A protein surface that interleaves charged and apolar side chains poses a double problem for a binder: it must cover the apolar patches closely while compensating every charge that it shields from water. The site considered here is of this kind, a largely helical surface where arginines and carboxylates lie among methionines, a proline and aromatic rings. It belongs to an archaeal RNA polymerase sigma-70 region 4 domain-containing protein, and the binder is a nanobody of 118 residues.

The target sequence is: MVGIRNAFRSVKAELDEHLESINQNTAEIQANSGLLAEMEAKVDKICERLDELELVVNPGKFKRVDAKLTPREQEVFMMLYLSKGLSLGEIARRLGFTQDMVNSYIFNLISKGVPVRKELVGDVLVFSLDPEFKDLQARRNVLEIDPRISRQMTMYRL

The starting nanobody is: EVQLQESGGGLVQAGGSLRLSCAASGSTISDGNMGWYRQAPGKQREVVAVIDWDGETDYVDSVKGRFTISRDNAKNTVYLQMNSLKPEDTAVYYCNVRFFDGGLYREWGKGTLVTVSS

Predicted structure:
């Protein structure tokens, strides 16, 4: 009987040590989880500040869009976004607008802060988007292009 | 797949009115940007009027104040009300819808003939 009681006492002591270790591990897991949440919030803030700094370092390149694009302005934007450059006439023919309409929509895009480039290729004026802006739009949808205009952009948005 | 069918064309005297309809089938047009176009004999197809999904419109100068584009999403139909018609409005009238899915896609109707006699 005494030998059996000593064996139970020894087993109980081991169980108590394991319980204490489990409680300490649980506390450490909870502390680590809290640190991970805090780090995630800091990373999110850093990413926001990097986007803001990019706009400041490159003034006039990636300014905030002041107003929402109309559906037709979004169509013109999508033509430029999906291409390496198009003339006024090419945009007009593909969308089925007049060149005057397209010129007005491009002017509105520029006035709203979209970085449209003009380049003379031969004797033809070609309109394009800044490549870094195309990347920013693909990552963040900063223009809030409506999924009714671009179904692919809806699939890749988070 | 969207299929478009125009109707309401015909012969009318100058100063008269016609209403064109563009019925869509196969898919709803409530999300689409729509337009009316025309092609006179020996000329290129030209835009007449456009309407987007939120109902905002635009017109070429030659029809402004005379033509009105509208949409009825419940009937899946786009209309062109043509008033004060002139002989130079004589053309085949087409409707279309536009959207992007990796590239620009357009679907056209078969067209309806409008003839304006002097």
């Amino acid at each position: 009987m005494v030998g059996i009681r000593n064996a139970f006492r020894s087993v109980k002591a081991e169980l108590d040590e394991h319980l204490e270790s489990i409680n300490q591990n649980t506390a450490e897991i909870q502390a680590n989880s809290g640190l991970l949440a805090e780090m995630e919030a800091k990373v999110d803030k850093i990413c926001e500040r990097l986007d803001e700094l990019e706009l400041v370092v490159n003034p006039g390149k990636f300014k905030r869009v002041d107003a929402k694009l109309t559906p037709r302005e979004q169509e013109v934007f999508m033509m430029l976004y999906l291409s390496k450059g198009l003339s006024l006439g090419e945009i007009a023919r593909r969308l089925g607008f007049t060149q005057d309409m397209v010129n007005s929509y491009i002017f509105n895009l520029i006035s709203k802060g979209v970085p449209v480039r003009k380049e003379l290729v031969g004797d033809v004026l070609v309109f394009s988007l800044d490549p870094e802006f195309k990347d920013l739009q693909a990552r963040r949808n900063v223009l809030e292009i409506d999924p009714r205009i671009s179904r692919q952009m809806t699939m890749y948005r988070l | 797949e969207v299929q478009l069918q125009e109707s309401g064309g015909g012969l009318v005297q100058a100063g008269g009115s016609l209403r064109l309809s563009c019925a869509a089938s196969g898919s709803t047009i409530s999300d689409g940007n729509m337009g009316w176009y025309r092609q006179a004999p020996g000329k290129q197809r030209e835009v007449v009027a456009v309407i987007d999904w939120d109902g905002e419109t635009d017109y070429v100068d030659s029809v402004k104040g005379r033509f009105t584009i509208s949409r009825d999403n419940a009937k899946n139909t786009v209309y062109l009300q043509m008033n004060s018609l002139k002989p130079e409005d004589t053309a085949v009238y087409y409707c279309n819808v536009r959207f992007f899915d990796g590239g620009l896609y357009r679907e056209w109707g078969k067209g309806t003939l409008v003839t304006v006699s002097s």

Residues are numbered sequentially along each chain, without an antibody numbering scheme. All structures and changes in binding are computed predictions, and none is measured in the laboratory. Each round makes a mutation in the incumbent, the best design so far, and compares the variant with it.

The first round introduces R106P in CDR3, and the predicted complex seems far more loosely bound. In the starting design, the arginine donates a hydrogen bond to the backbone of target R94, whereas the proline variant cannot be placed reliably on the target. Proline has no hydrogen-bond donor and also restricts the backbone, so either the missing bond or a distorted loop could be responsible. The starting design remains the incumbent.

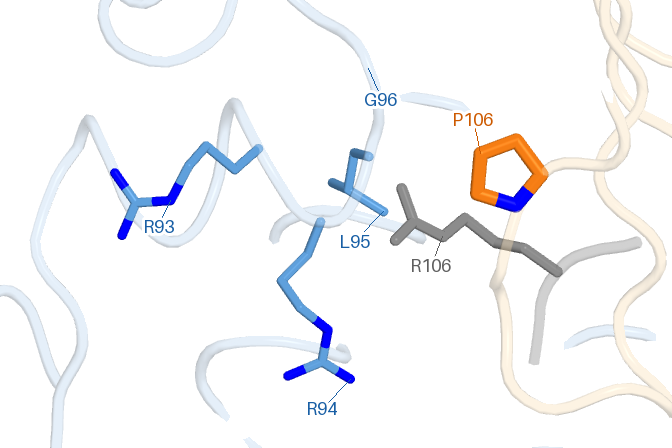
R106P beside target R93, R94, L95 and G96, with the old side chain in gray, the new one in orange and target residues in blue. These views use one predicted model apiece and draw its polar contacts as dashes; the description keeps to bonds found in a majority of the models.

The N33H mutant, altered in CDR1, looks like a large step backward in predicted binding. The asparagine forms a hydrogen bond with target E75, and with histidine no dependable binding arrangement emerges. Histidine can in principle donate a similar bond, which suggests that the size or geometry of its ring is the difficulty. The asparagine is retained.

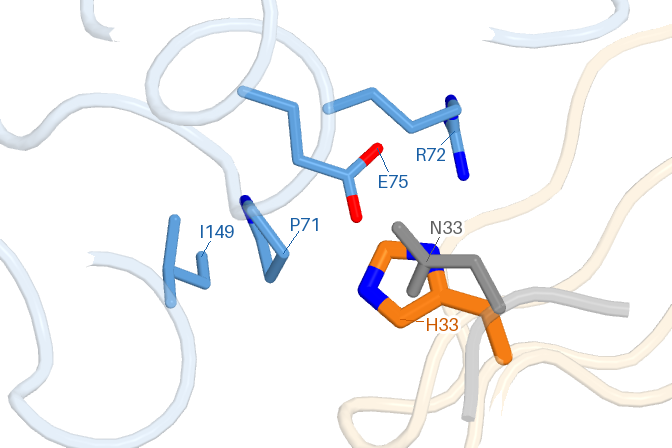
N33H with target P71, R72, E75 and I149.

Against the target, the D58Y variant is predicted to perform far worse than the incumbent. This CDR2 aspartate lies against target M101 and hydrogen-bonds to target Y105. Tyrosine might seem a natural partner for such neighbours, yet the variant's position on the target becomes uncertain. A short hydrogen-bond acceptor probably fits where a large ring does not, and the mutation is discarded.

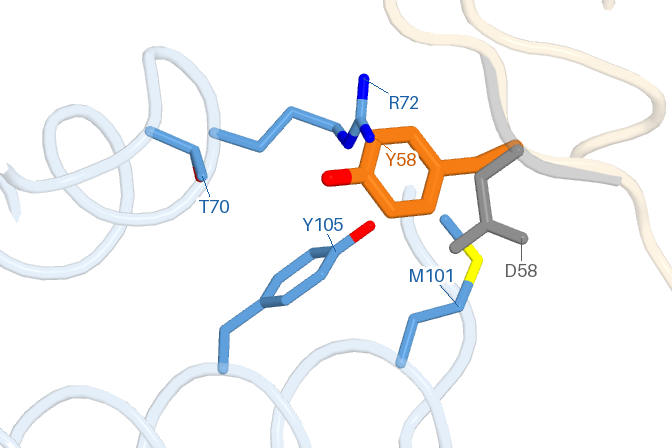
D58Y, laid onto the earlier design's pose, with target T70, R72, M101 and Y105.

With R98T in CDR3, the modelled complex seems much more loosely bound. The arginine makes a salt bridge with target E75 and rests against target F97, combining a charged contact with an apolar one. Threonine has neither the charge nor the reach, which plausibly explains why the variant finds no well-defined placement. The incumbent stands.

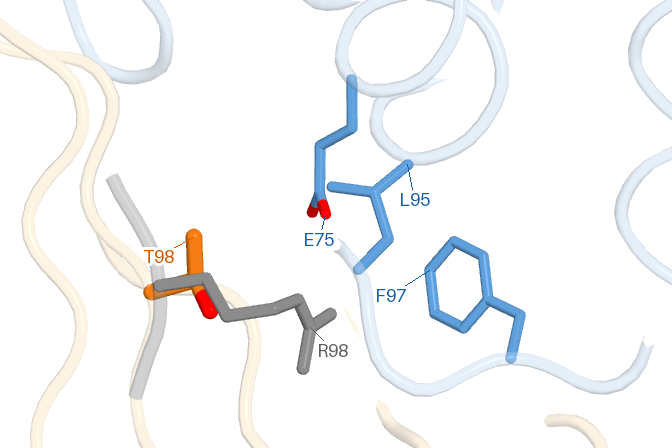
R98T, laid onto the earlier design's pose, with target E75, L95 and F97.

The D52E mutant looks like a severe setback in the prediction. In CDR2, the aspartate contacts target P71 and pairs with the positive charge of target R72. Glutamate preserves the negative charge and adds only a methylene group, yet no trustworthy complex results. Charge alone is apparently insufficient here, and the carboxylate may have to sit at a particular distance from the backbone. Aspartate stays.

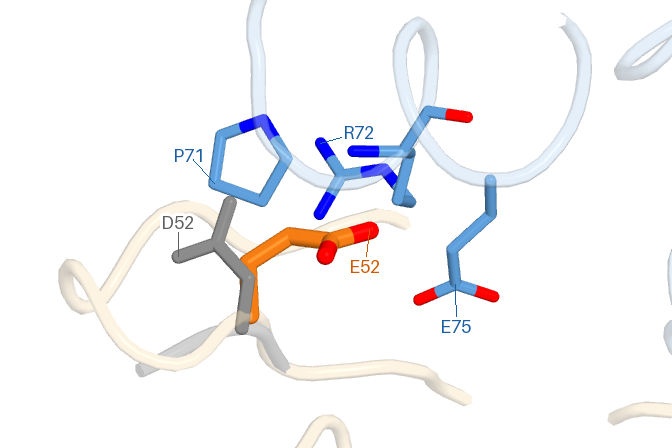
D52E, laid onto the earlier design's pose, with target P71, R72 and E75.

The R98Y variant is expected to bind the target far less well than the incumbent. An aromatic ring could conceivably replace the arginine's contact with target F97, but it cannot supply the salt bridge to target E75, and the binding mode is again unresolved. Since both a small and a large neutral residue fare badly, the positive charge is probably what this position contributes. The arginine is kept.

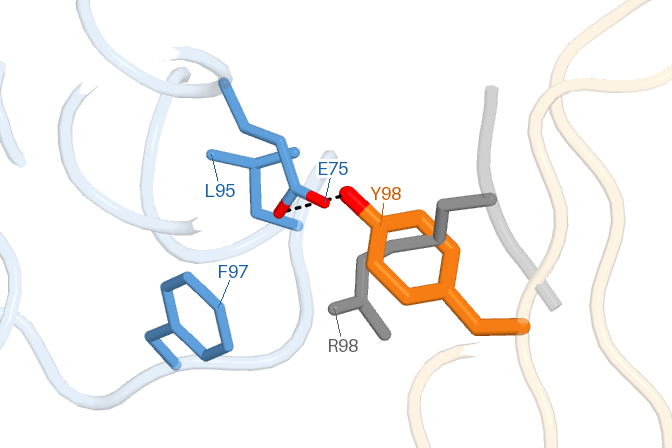
R98Y with target E75, L95 and F97.

With F99L in CDR3, the computed complex seems about as tightly bound as before. Neither phenylalanine nor leucine makes a persistent contact with the target, so exchanging one hydrophobic side chain for the other presumably leaves the interface much as it is. Offering no clear gain, the mutation is not carried forward.

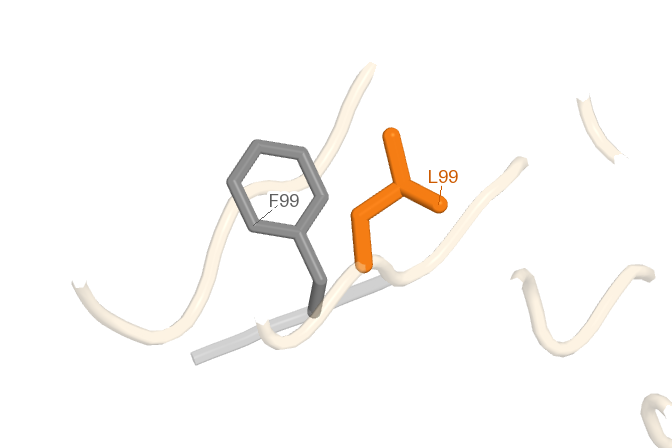
F99L, with the old binder laid onto the new pose and no target residue near enough to draw.

The E56D mutant looks like an improvement in predicted binding. The CDR2 glutamate engages target R72 only through a backbone hydrogen bond, while aspartate keeps that bond and adds a salt bridge to the same arginine. The shorter side chain appears to hold its carboxylate where the guanidinium group can reach it, and it has less flexibility to lose on binding. The E56D design becomes the incumbent.

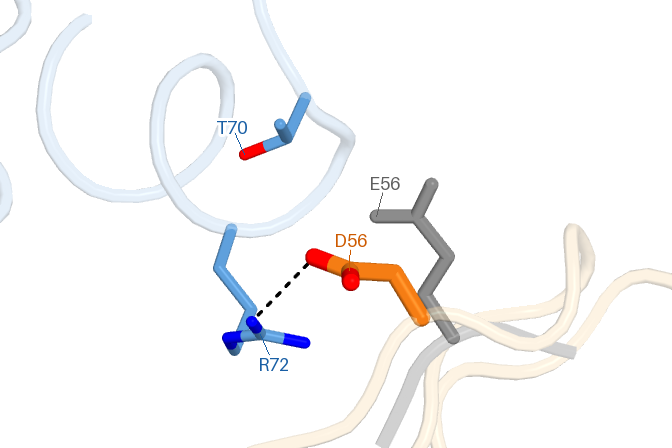
E56D with target T70 and R72.

Against the target, the V50Y variant is predicted to perform far worse than this new incumbent. The valine, in CDR2, nestles against target R72 and F97, but the tyrosine variant has no credible placement. A likely reading is that the space accommodates a compact apolar group, and that a phenol ring crowds it, perhaps disturbing the salt bridges to target R72. Valine is retained.

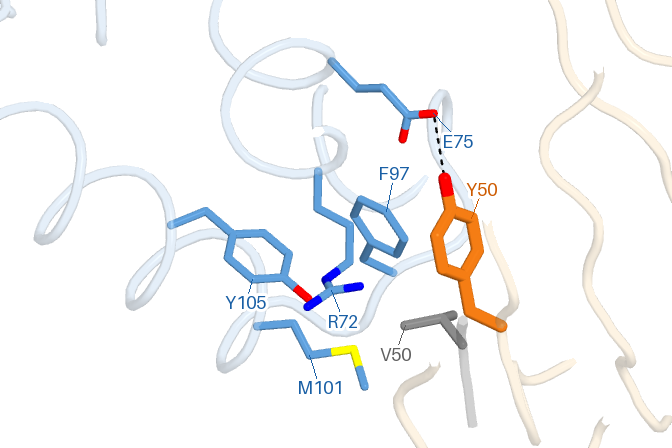
V50Y with target R72, E75, F97, M101 and Y105.

With W53F in CDR2, the modelled complex seems more tightly bound. Phenylalanine touches the same target residues as tryptophan, namely P71, D146, R148 and I149, and the differences arise elsewhere. Binder F100 gains contact with target L82 and S150, along with a hydrogen bond between its backbone and that of target I149. Binder D61 no longer lies close to the like charge of target D100. In exchange, binder D31 loses a salt bridge to target R148, and binder D52 loses its packing against target R72. The smaller ring may let the neighbouring loops settle more favourably. The incumbent is now E56D+W53F.

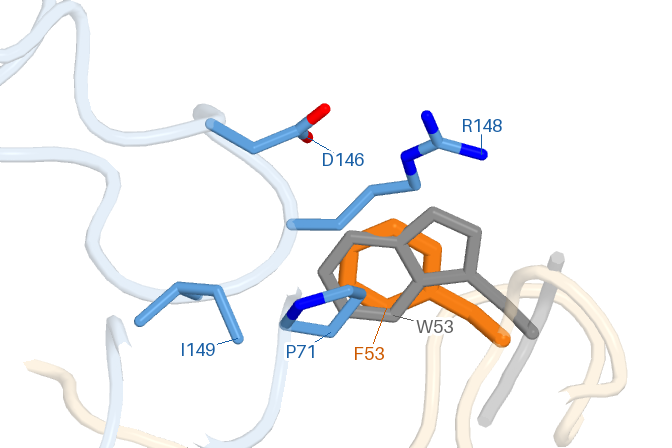
W53F with target P71, D146, R148 and I149.

The F53L mutant looks like a major step backward in computed binding. Where phenylalanine spans target P71, D146, R148 and I149, leucine leaves the nanobody without a reliable orientation. Reducing size is therefore not beneficial in itself. The position seems to call for a flat aromatic face, which suits proline and arginine neighbours better than a branched aliphatic group does. Phenylalanine stays.

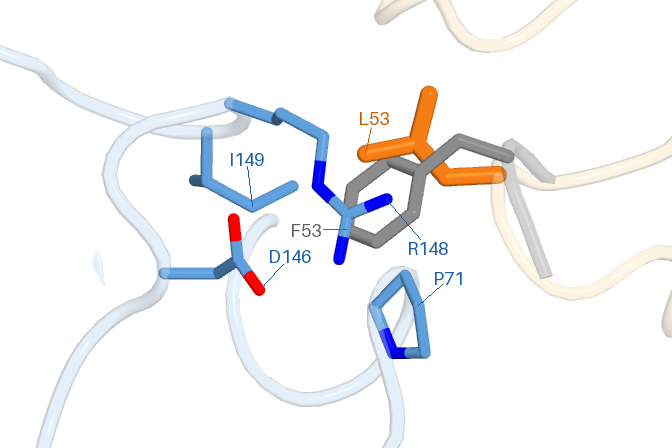
F53L, laid onto the earlier design's pose, with target P71, D146, R148 and I149.

The G102E variant is predicted to perform worse against the target than the incumbent. Glycine and glutamate alike only graze target Q152 from this CDR3 position, so the local contacts do not explain the result. Further along the loop, binder R106 loses a hydrogen bond to the backbone of target R93, which may indicate that replacing the flexible glycine alters the loop's shape. The mutation is dropped.

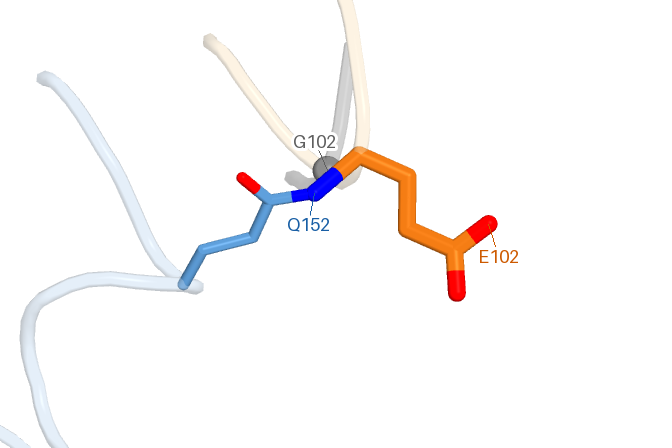
G102E with target Q152.

With F99P, the predicted complex seems more tightly bound. In the incumbent, this CDR3 phenylalanine makes only glancing contact with target R148 and I149. With proline, the backbone at this position hydrogen-bonds to target Q152, and the nanobody shifts on the target. Binder T57 gains a backbone hydrogen bond to target R72, and binder D58 comes to rest against target Y105. The shift also has costs: binder D52 approaches the like charge of target E75, binder D31 leaves target R148, and binder N33 loses both its hydrogen bond and its packing with target E75.

Because leucine at position 99 makes little difference, albeit in an earlier incumbent, the gain probably comes from proline's constraint on the loop more than from removal of the aromatic ring. The incumbent becomes E56D+W53F+F99P.

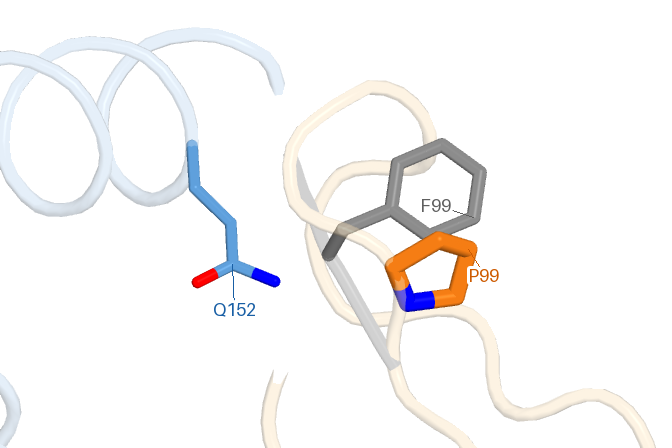
F99P with target Q152, the old binder laid onto the new pose.

The D52V mutant looks like a large loss in predicted affinity. The aspartate now lies against target P71 and R72 and forms a salt bridge with the latter, while sitting near the negative charge of target E75. Valine would remove that repulsion, but it also removes the salt bridge, and no convincing complex is obtained. Together with D52E, this suggests that the position needs both the charge and the short reach of aspartate. The incumbent is unchanged.

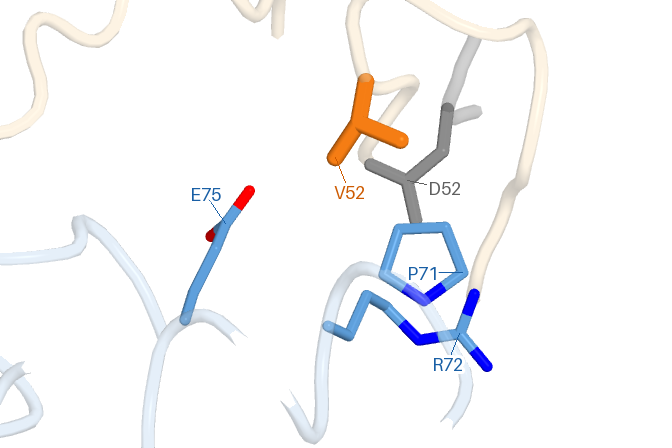
D52V with target P71, R72 and E75.

Against the target, the D101Y variant is computed to perform far worse than the incumbent. The CDR3 aspartate merely brushes target M155, whereas tyrosine settles against target Q152 and Y156. The nanobody moves, however, and although binder R98 gains contact with target F97, binder Y37 loses its hydrogen bond to the backbone of target G96. Target R72 also loses its packing with binder V50 and its backbone hydrogen bond with binder T57. The local gain seems to come at the expense of the wider interface, and the mutation is rejected.

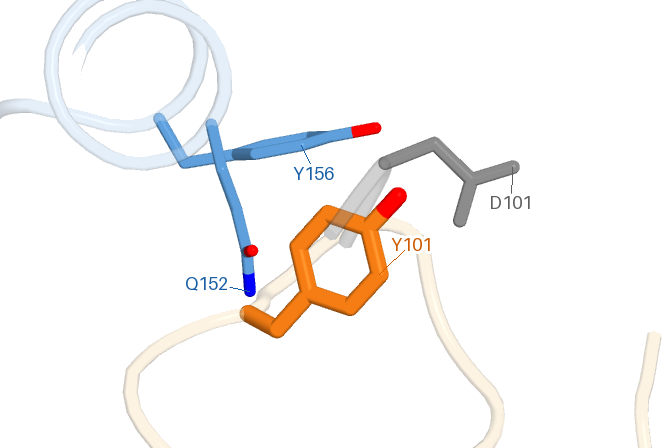
D101Y with target Q152 and Y156, the old binder laid onto the new pose.

The best design overall is therefore W53F+E56D+F99P, which has a confidently modelled interface and is predicted to bind far better than the starting nanobody.

Its sequence is: EVQLQESGGGLVQAGGSLRLSCAASGSTISDGNMGWYRQAPGKQREVVAVIDFDGDTDYVDSVKGRFTISRDNAKNTVYLQMNSLKPEDTAVYYCNVRPFDGGLYREWGKGTLVTVSS

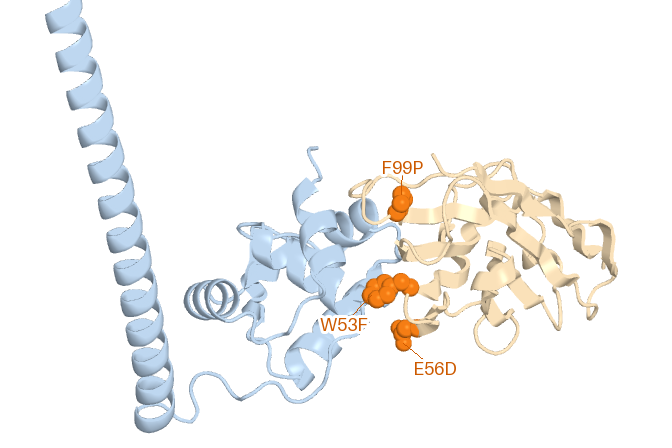
The whole final complex, with the target in pale blue, the binder in pale orange and the side chains of W53F+E56D+F99P as orange spheres.

Taken together, the predictions favour a binder whose CDR2 meets target R72 with short acidic side chains. Aspartate is preferred to glutamate at both binder positions 52 and 56, and the backbone of binder T57 engages the same arginine. Around them, the favoured residues are a compact valine at position 50 against target R72 and F97, an aspartate at 58 to hydrogen-bond with target Y105, and an aromatic ring at 53 against target P71, R148 and I149, with phenylalanine the best of those tried.

In CDR3, the predictions favour arginine at position 98 to pair with target E75, proline at 99 with its backbone directed toward target Q152, and arginine at 106 to bond with the target backbone at L95. The final model also places binder L104 against target M79, R94 and M153, binder F100 against target R148, and framework residues Y37 and V47 against target G96 and F97 respectively, although no mutation tests these positions.

The changes to avoid, on this evidence, are tyrosine at binder positions 50, 58 or 101, histidine at 33, leucine at 53, glutamate at 52 or 102, proline at 106, and loss of charge at 52 or 98. At this site, predicted binding benefits from closely matched side-chain length and, apparently, a suitably constrained CDR3, while every enlargement of a side chain tried here weakens it.